Client: The surface this binder covers is a stretch of helix, with neighbouring strands and loops, on a DUF3783 domain-containing protein from Gemmiger.

Target sequence: MKAHIVREPRCVLLWRVGADTPGYDALQRIARANKVQLRCVADGDLGALVGDLCAGRPAPDCAPLLAVPDTPALILSGMRHDNGELSAFLDTLKTAGFAVPVRCMVTPTNKSWTLAQLLMELAREHEAVTGKAEP

Starting minibinder: MSDIEFIFKRMMRLVFENFPVEDEKELKKGFKKIYKDRIDRYGENEKLKKVKEYFYKNLKEVLKEQEKYLHL

The predicted pose of the binder on its target:
Amino acid sequence: MKAHIVREPRCVLLWRVGADTPGYDALQRIARANKVQLRCVADGDLGALVGDLCAGRPAPDCAPLLAVPDTPALILSGMRHDNGELSAFLDTLKTAGFAVPVRCMVTPTNKSWTLAQLLMELAREHEAVTGKAEP
Amino acid sequence: MSDIEFIFKRMMRLVFENFPVEDEKELKKGFKKIYKDRIDRYGENEKLKKVKEYFYKNLKEVLKEQEKYLHL
Repeated sequence: MKAHIVREPRCVLLWRVGADTPGYDALQRIARANKVQLRCVADGDLGALVGDLCAGRPAPDCAPLLAVPDTPALILSGMRHDNGELSAFLDTLKTAGFAVPVRCMVTPTNKSWTLAQLLMELAREHEAVTGKAEP
Repeated sequence: MSDIEFIFKRMMRLVFENFPVEDEKELKKGFKKIYKDRIDRYGENEKLKKVKEYFYKNLKEVLKEQEKYLHL
């Protein structure tokens, strides 16, 4: 039986990425061209499940008890990596001058994590690869 | 757990969650894409190079143990 890839809503959660981020206008244009919803997330969203945030479902506003990195990140949902769609989207952003280095795919595993858990896991990977904590 | 082992386990989970892997050809294709994502983010890196070497050395066993990586 062939493995089934679960489809998620087509969106990008934006952590510490907004109008003051270099290339933000290009991000908006490219997301619109690809029918990708951009959703800004903030400290009040840290306790929400990643899958709920991607779907635009209401989530409780909660204060974080954990220090999470302030490093900008894109959390990408609904674009397929196996057929090149995700790679093409990211390459288009890079060519247009939008360069946020922390990028994470939403998966069946991490859609059930809180946003805080996801951000901490990304920090763990960065430290393991580079030997340095994220700023 | 060593940094190499941690990185490898994370990358294999991403491969198996994002690519329909049924054989070695598909496993290698998925790994190459996930590896490229890491090189794009971190640049050339000795730990990533060692992870790649380990992957190709152990490819047949990784394929047989797919479920192990989905539950890490």

Consultant: Every structure and binding effect here is computed, not measured. Each round mutates the working design, meaning the best binder so far.

Client: Binder Leu70, in the fourth helix, grazes target Thr109. After Leu70 to His, does the binder attach better?

Consultant: No, it is predicted to attach less well. His70 makes no lasting target contact, so the interface offers little explanation.

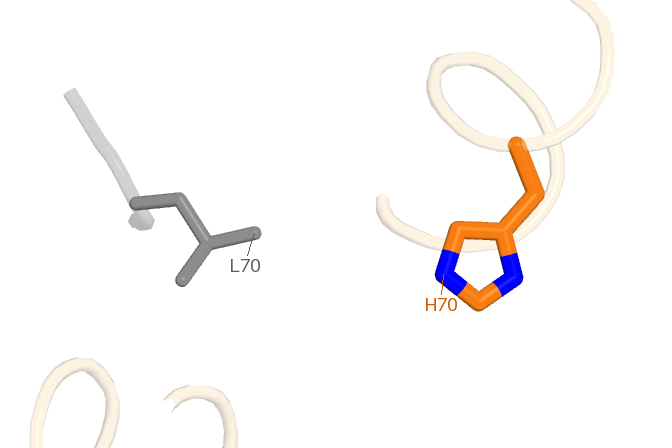
Leu70 to His, with the old side chain gray and the new orange; target residues, blue in close-ups, are too distant to appear. In every panel, a dashed line is a polar contact in that particular model; the description keeps to bonds found in a majority of the models.

Client: Loop residue Glu22 rests against target Lys2. Does Glu22 to Phe undermine the working design?

Consultant: Yes, predicted binding falls. Phe22 finds no steady partner, and may leave a greasy ring exposed where a charge suited the surroundings.

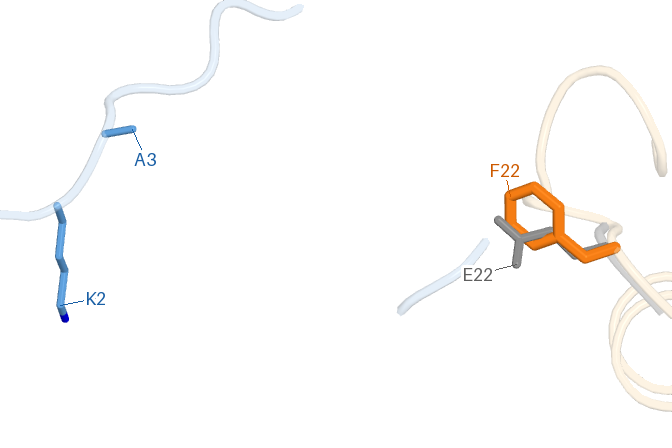
Glu22 to Phe, near target Lys2 and Ala3.

Client: Leu14, in the first helix, brushes target Met105 and Thr107; Lys33, in the second, lies against target His81. Do Leu14 to Tyr and Lys33 to Gly leave binding intact?

Consultant: Yes, and they improve predicted binding, so both stay. Tyr14 packs against all three residues and hydrogen-bonds to His81, as does the backbone of Gly33. The ring may fill the space better, but the credit cannot be divided.

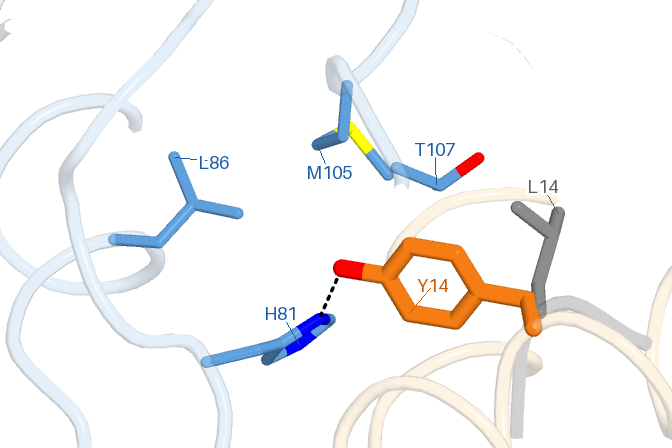
Leu14 to Tyr, with target His81, Met105 and Thr107.

Client: Binder Arg13 leans on target Thr109, and binder Asp40 sits near the like-charged target Asp91. Say we make Arg13 to Asn and Asp40 to Ser: gain, loss or no real change?

Consultant: A large predicted loss. Ser40 hydrogen-bonds to target Arg103, but Asn13 hardly reaches Thr107 and Thr109. Lost reach may matter, though either mutation could be responsible.

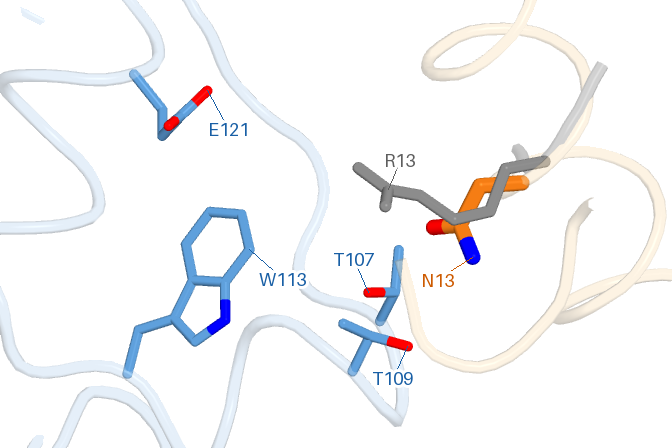
Arg13 to Asn, with target Thr107, Thr109, Trp113 and Glu121.

Client: Loop residue Val21 has no steady target contact; second-helix Arg41 salt-bridges target Glu125 and touches target Arg103. Any penalty from Val21 to Ile with Arg41 to Asn?

Consultant: Yes, a heavy predicted penalty. Ile21 stays uninvolved, while Asn41 touches target Val102 and Arg103 but cannot form the salt bridge, the likelier culprit.

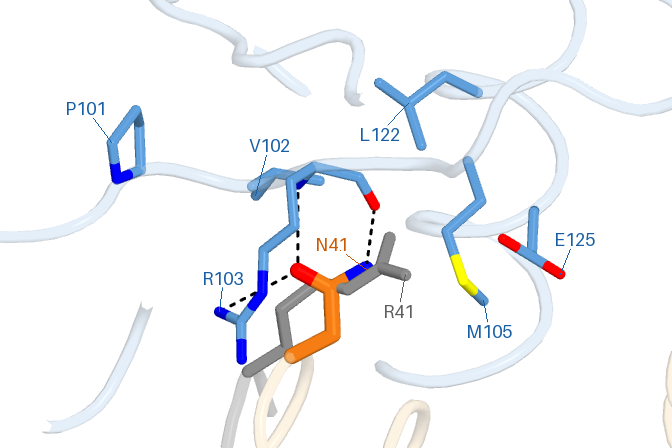
Arg41 to Asn, with target Val102, Arg103 and Glu125.

Client: Second-helix Tyr42 lies across target Glu125, His126, Val129 and Thr130, hydrogen-bonding to Glu125. Does Tyr42 to Asn attach better?

Consultant: No, less well in the predictions. Asn42 keeps only Val129 and Thr130, and binder Arg41 loses its bridge to Glu125. A small polar group probably covers this patch poorly.

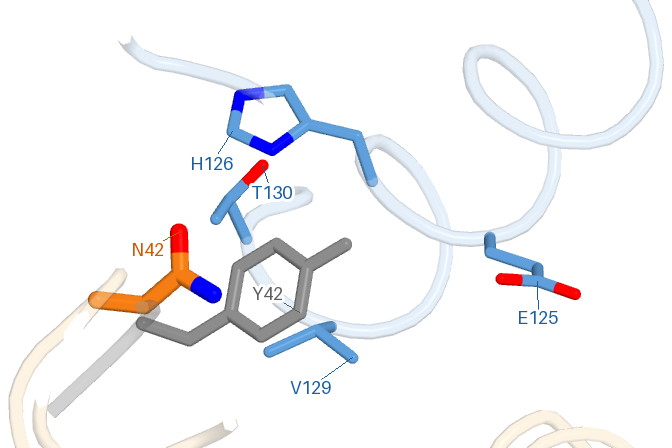
Tyr42 to Asn, with target Glu125, His126, Val129 and Thr130.

Client: First-helix Glu17 hydrogen-bonds to target Thr107 and Thr109; Arg41 bridges to target Glu125. Do Glu17 to Tyr and Arg41 to Lys undermine the working design?

Consultant: Yes, severely, by prediction. The binder's placement becomes too uncertain to read new contacts or assign blame.

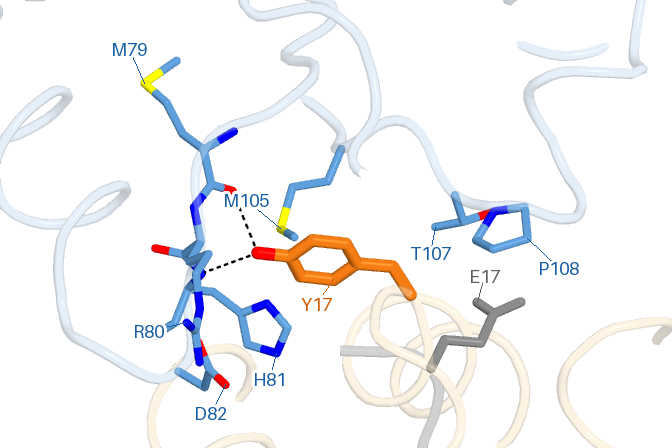
Glu17 to Tyr, with target His81, Met105, Thr107 and Pro108.

Client: Besides those threonines, Glu17 touches target Pro108, and Glu22 now touches target Met1. Do Glu17 to Asp and Glu22 to Val leave binding intact?

Consultant: No, they impair modelled binding. Asp17 holds Thr107 but loses Thr109 here, and Val22 has no steady partner. Either change could contribute.

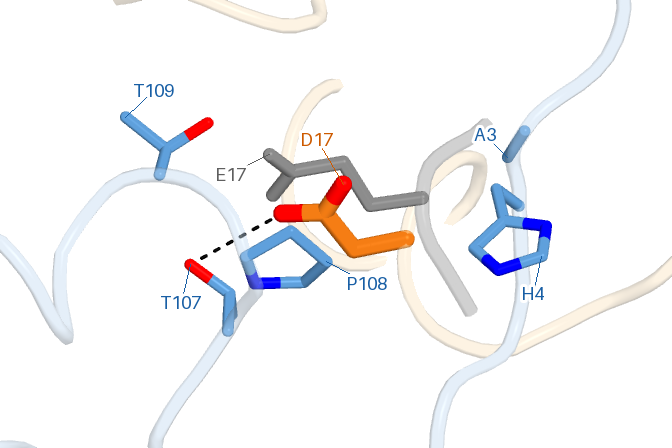
Glu17 to Asp, with target Thr107, Pro108 and Thr109.

Client: Loop residue Pro20 rests on target Asp82, and second-helix Asp40 remains near target Asp91. Gain or loss from Pro20 to Leu with Asp40 to Tyr?

Consultant: A large predicted loss. Tyr40 meets target Lys94 and Arg103, but Leu20 leaves Asp82, and binder Lys36 loses its bridge to Asp91. Proline may have been shaping the loop, though this pair cannot establish that.

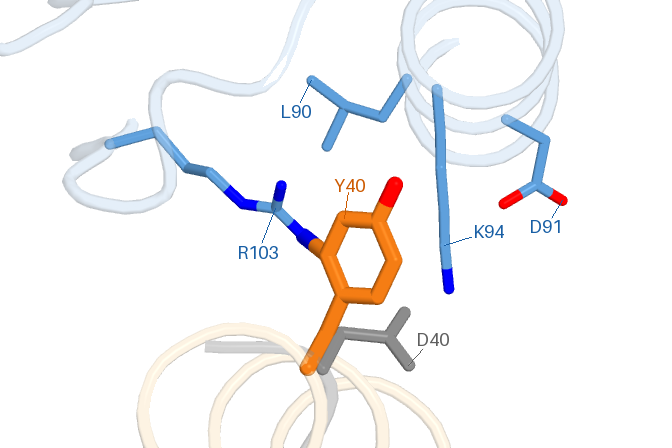
Asp40 to Tyr, with target Asp91, Lys94 and Arg103.

Client: First-helix Asp3 and Phe6 both touch target Ala128, and Phe6 also covers target Arg124. Any penalty from Asp3 to Tyr with Phe6 to Lys?

Consultant: Yes, a steep predicted one. Tyr3 only skims Ala128, Lys6 finds no hold, and binder Ile7 loses Ala128 too. Together they seem to loosen this end of the helix.

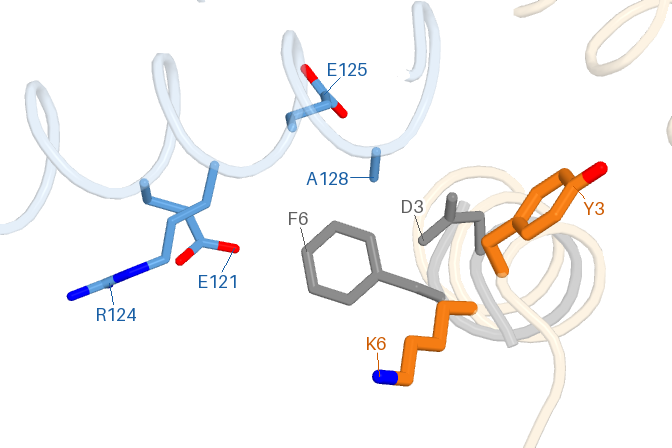
Phe6 to Lys and Asp3 to Tyr, with target Arg124 and Ala128.

Client: Asp40 still faces the negative charge of target Asp91. Does Asp40 to Arg attach better?

Consultant: No, about as before in the predictions, so Asp40 stays. Arg40 bridges to Asp91 and touches target Leu90, but binder Asp37 loses its bridge to target Arg103, and Tyr14 loses target His81. The effects may cancel.

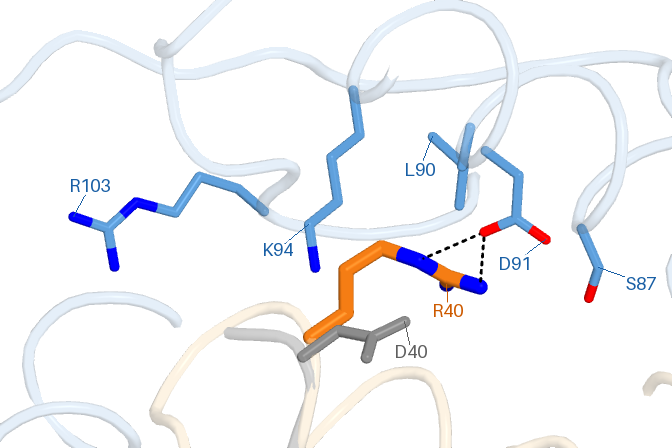
Asp40 to Arg, with target Leu90, Asp91 and Arg103.

Client: First-helix Asn18 just grazes target Asp82 and Thr107. Does Asn18 to Leu undermine the working design?

Consultant: No, it builds on its predicted binding and is kept. Leu18 settles against target His81, Met105 and Thr107, although Tyr14 gives up His81. A hydrophobic side chain probably suits the surface around methionine better than an amide.

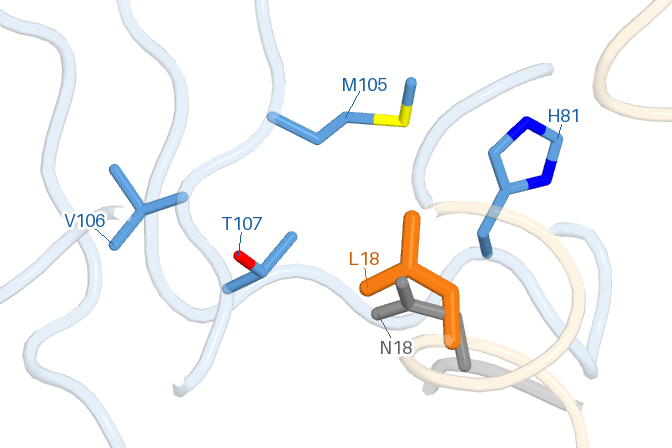
Asn18 to Leu, with target His81, Met105 and Thr107.

Client: Third-helix Tyr54 has no lasting contact with the target. Does Tyr54 to Ile leave binding intact?

Consultant: Yes, predicted binding is essentially untouched. Ile54 also stays off the interface, which probably explains the tolerance. Tyr54 remains.

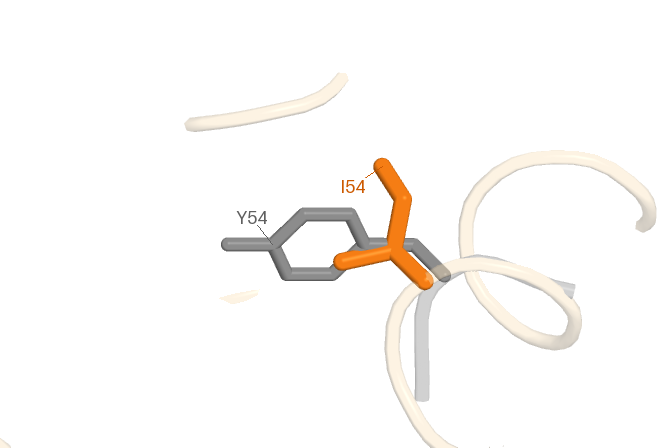
Tyr54 to Ile, with no target residue near enough to draw.

Client: Glu17 hydrogen-bonds to target Thr107 and to both side chain and backbone of target Thr109. Gain or loss from Glu17 to Asn?

Consultant: A predicted loss. Asn17 keeps the bonds to Thr109 but not Thr107. A shorter, neutral group seems less able to satisfy both threonines.

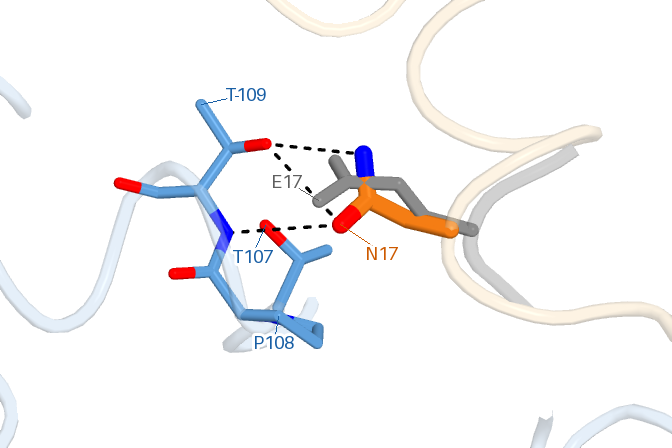
Glu17 to Asn, with target Thr107, Pro108 and Thr109.

Client: Tyr42 covers its patch on the target helix and hydrogen-bonds to Glu125 and the backbone of His126 there. Any penalty from Tyr42 to Phe?

Consultant: None; it is a predicted bonus and carries forward. Phe42 still covers target His126, Val129 and Thr130 without those bonds. Given the asparagine result, the ring seems to matter, while the hydroxyl may not repay the cost of shedding water.

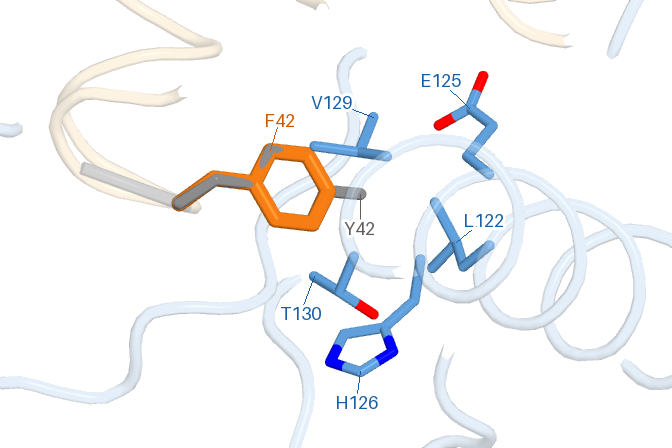
Tyr42 to Phe, with target Glu125, His126, Val129 and Thr130.

Client: Phe6 now lies over target Arg124, Glu125 and Ala128, while Glu17 holds the target threonines. Does the binder attach better after Phe6 to Val with Glu17 to Asp?

Consultant: No, it is predicted to attach far less well. Asp17 keeps the hydrogen bonds this time, but Val6 scarcely reaches Ala128. That suggests lost packing at position 6, without clearing aspartate.

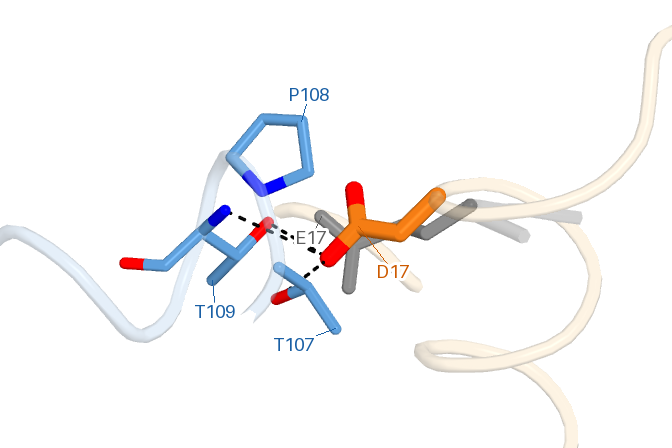
Glu17 to Asp, with target Thr107, Pro108 and Thr109.

Client: Starting from those same Phe6 contacts, does Phe6 to Leu undermine the working design?

Consultant: No, it keeps pace in the predictions, though Phe6 stays. Leu6 retains target Arg124, while binder Arg38 and Phe42 pick up packing against target Glu125. A sizeable hydrophobic side chain may be enough.

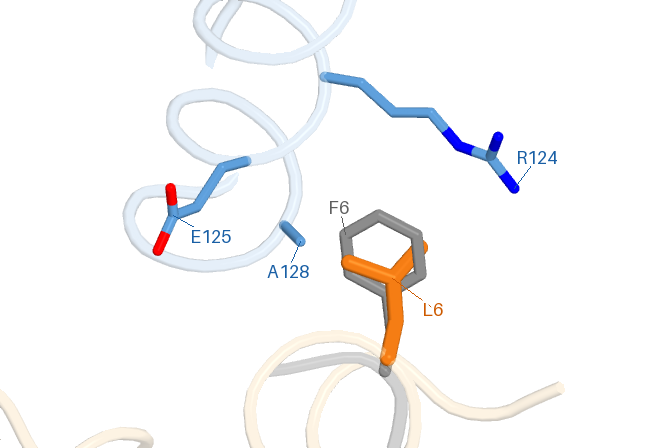
Phe6 to Leu, with target Arg124, Glu125 and Ala128.

Client: Glu17 still bonds to target Thr107 and Thr109. Does Glu17 to Thr leave binding intact?

Consultant: No, it greatly impairs predicted binding. Thr17 touches target Thr107 and Pro108 but makes none of the hydrogen bonds, probably because it is too short.

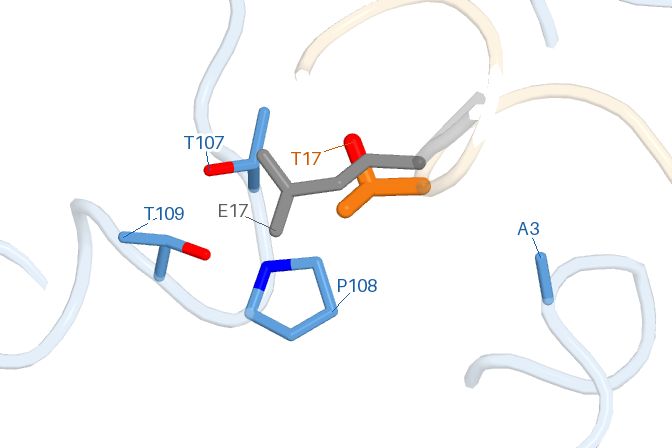
Glu17 to Thr, with target Thr107, Pro108 and Thr109.

Client: Phe6 rests on target Arg124, Glu125 and Ala128. Gain or loss from Phe6 to Tyr?

Consultant: No real predicted change, so Phe6 remains. Tyr6 covers the same residues, and its hydroxyl appears to add nothing.

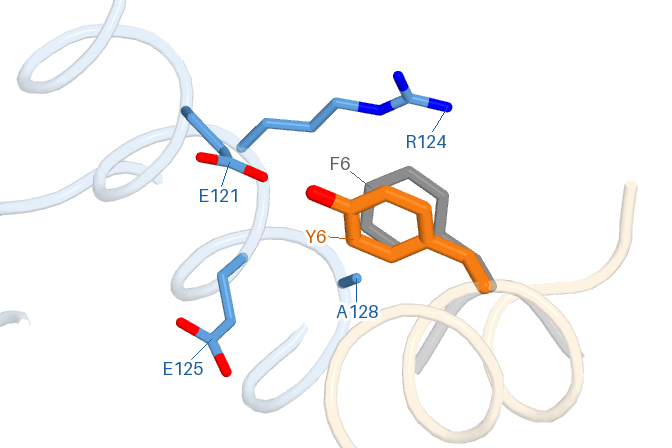
Phe6 to Tyr, with target Arg124, Glu125 and Ala128.

Client: Which design is best overall?

Consultant: The one combining Leu14 to Tyr, Asn18 to Leu, Lys33 to Gly and Tyr42 to Phe. It is predicted to bind far better than the start, with a confidently modelled interface.

Final sequence: MSDIEFIFKRMMRYVFELFPVEDEKELKKGFKGIYKDRIDRFGENEKLKKVKEYFYKNLKEVLKEQEKYLHL

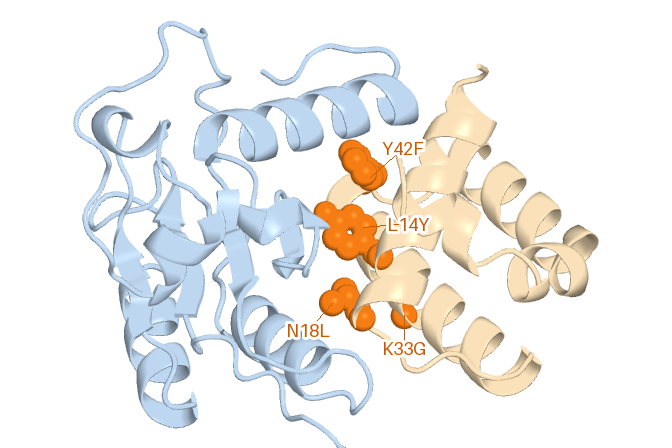
The final complex, with the target pale blue, the binder pale orange and the changed side chains as orange spheres.

Client: What does this target want from a binder?

Consultant: The predictions favor hydrophobic cover on three patches: Leu18, beside Tyr14, over target Met105 and Thr107; Phe42 over target His126, Val129 and Thr130; and phenylalanine, tyrosine or leucine at position 6 against target Arg124. They also favor glutamate at 17, hydrogen-bonding to target Thr107 and Thr109. Arg41, bridging to target Glu125, looks worth keeping, as do Arg13 and Pro20, though these change only in paired mutations.

They argue against shortening side chain 17, putting a small polar group at 42, or placing hydrophobic residues at 22. An added salt bridge, as at 40, need not help when other contacts are lost in exchange.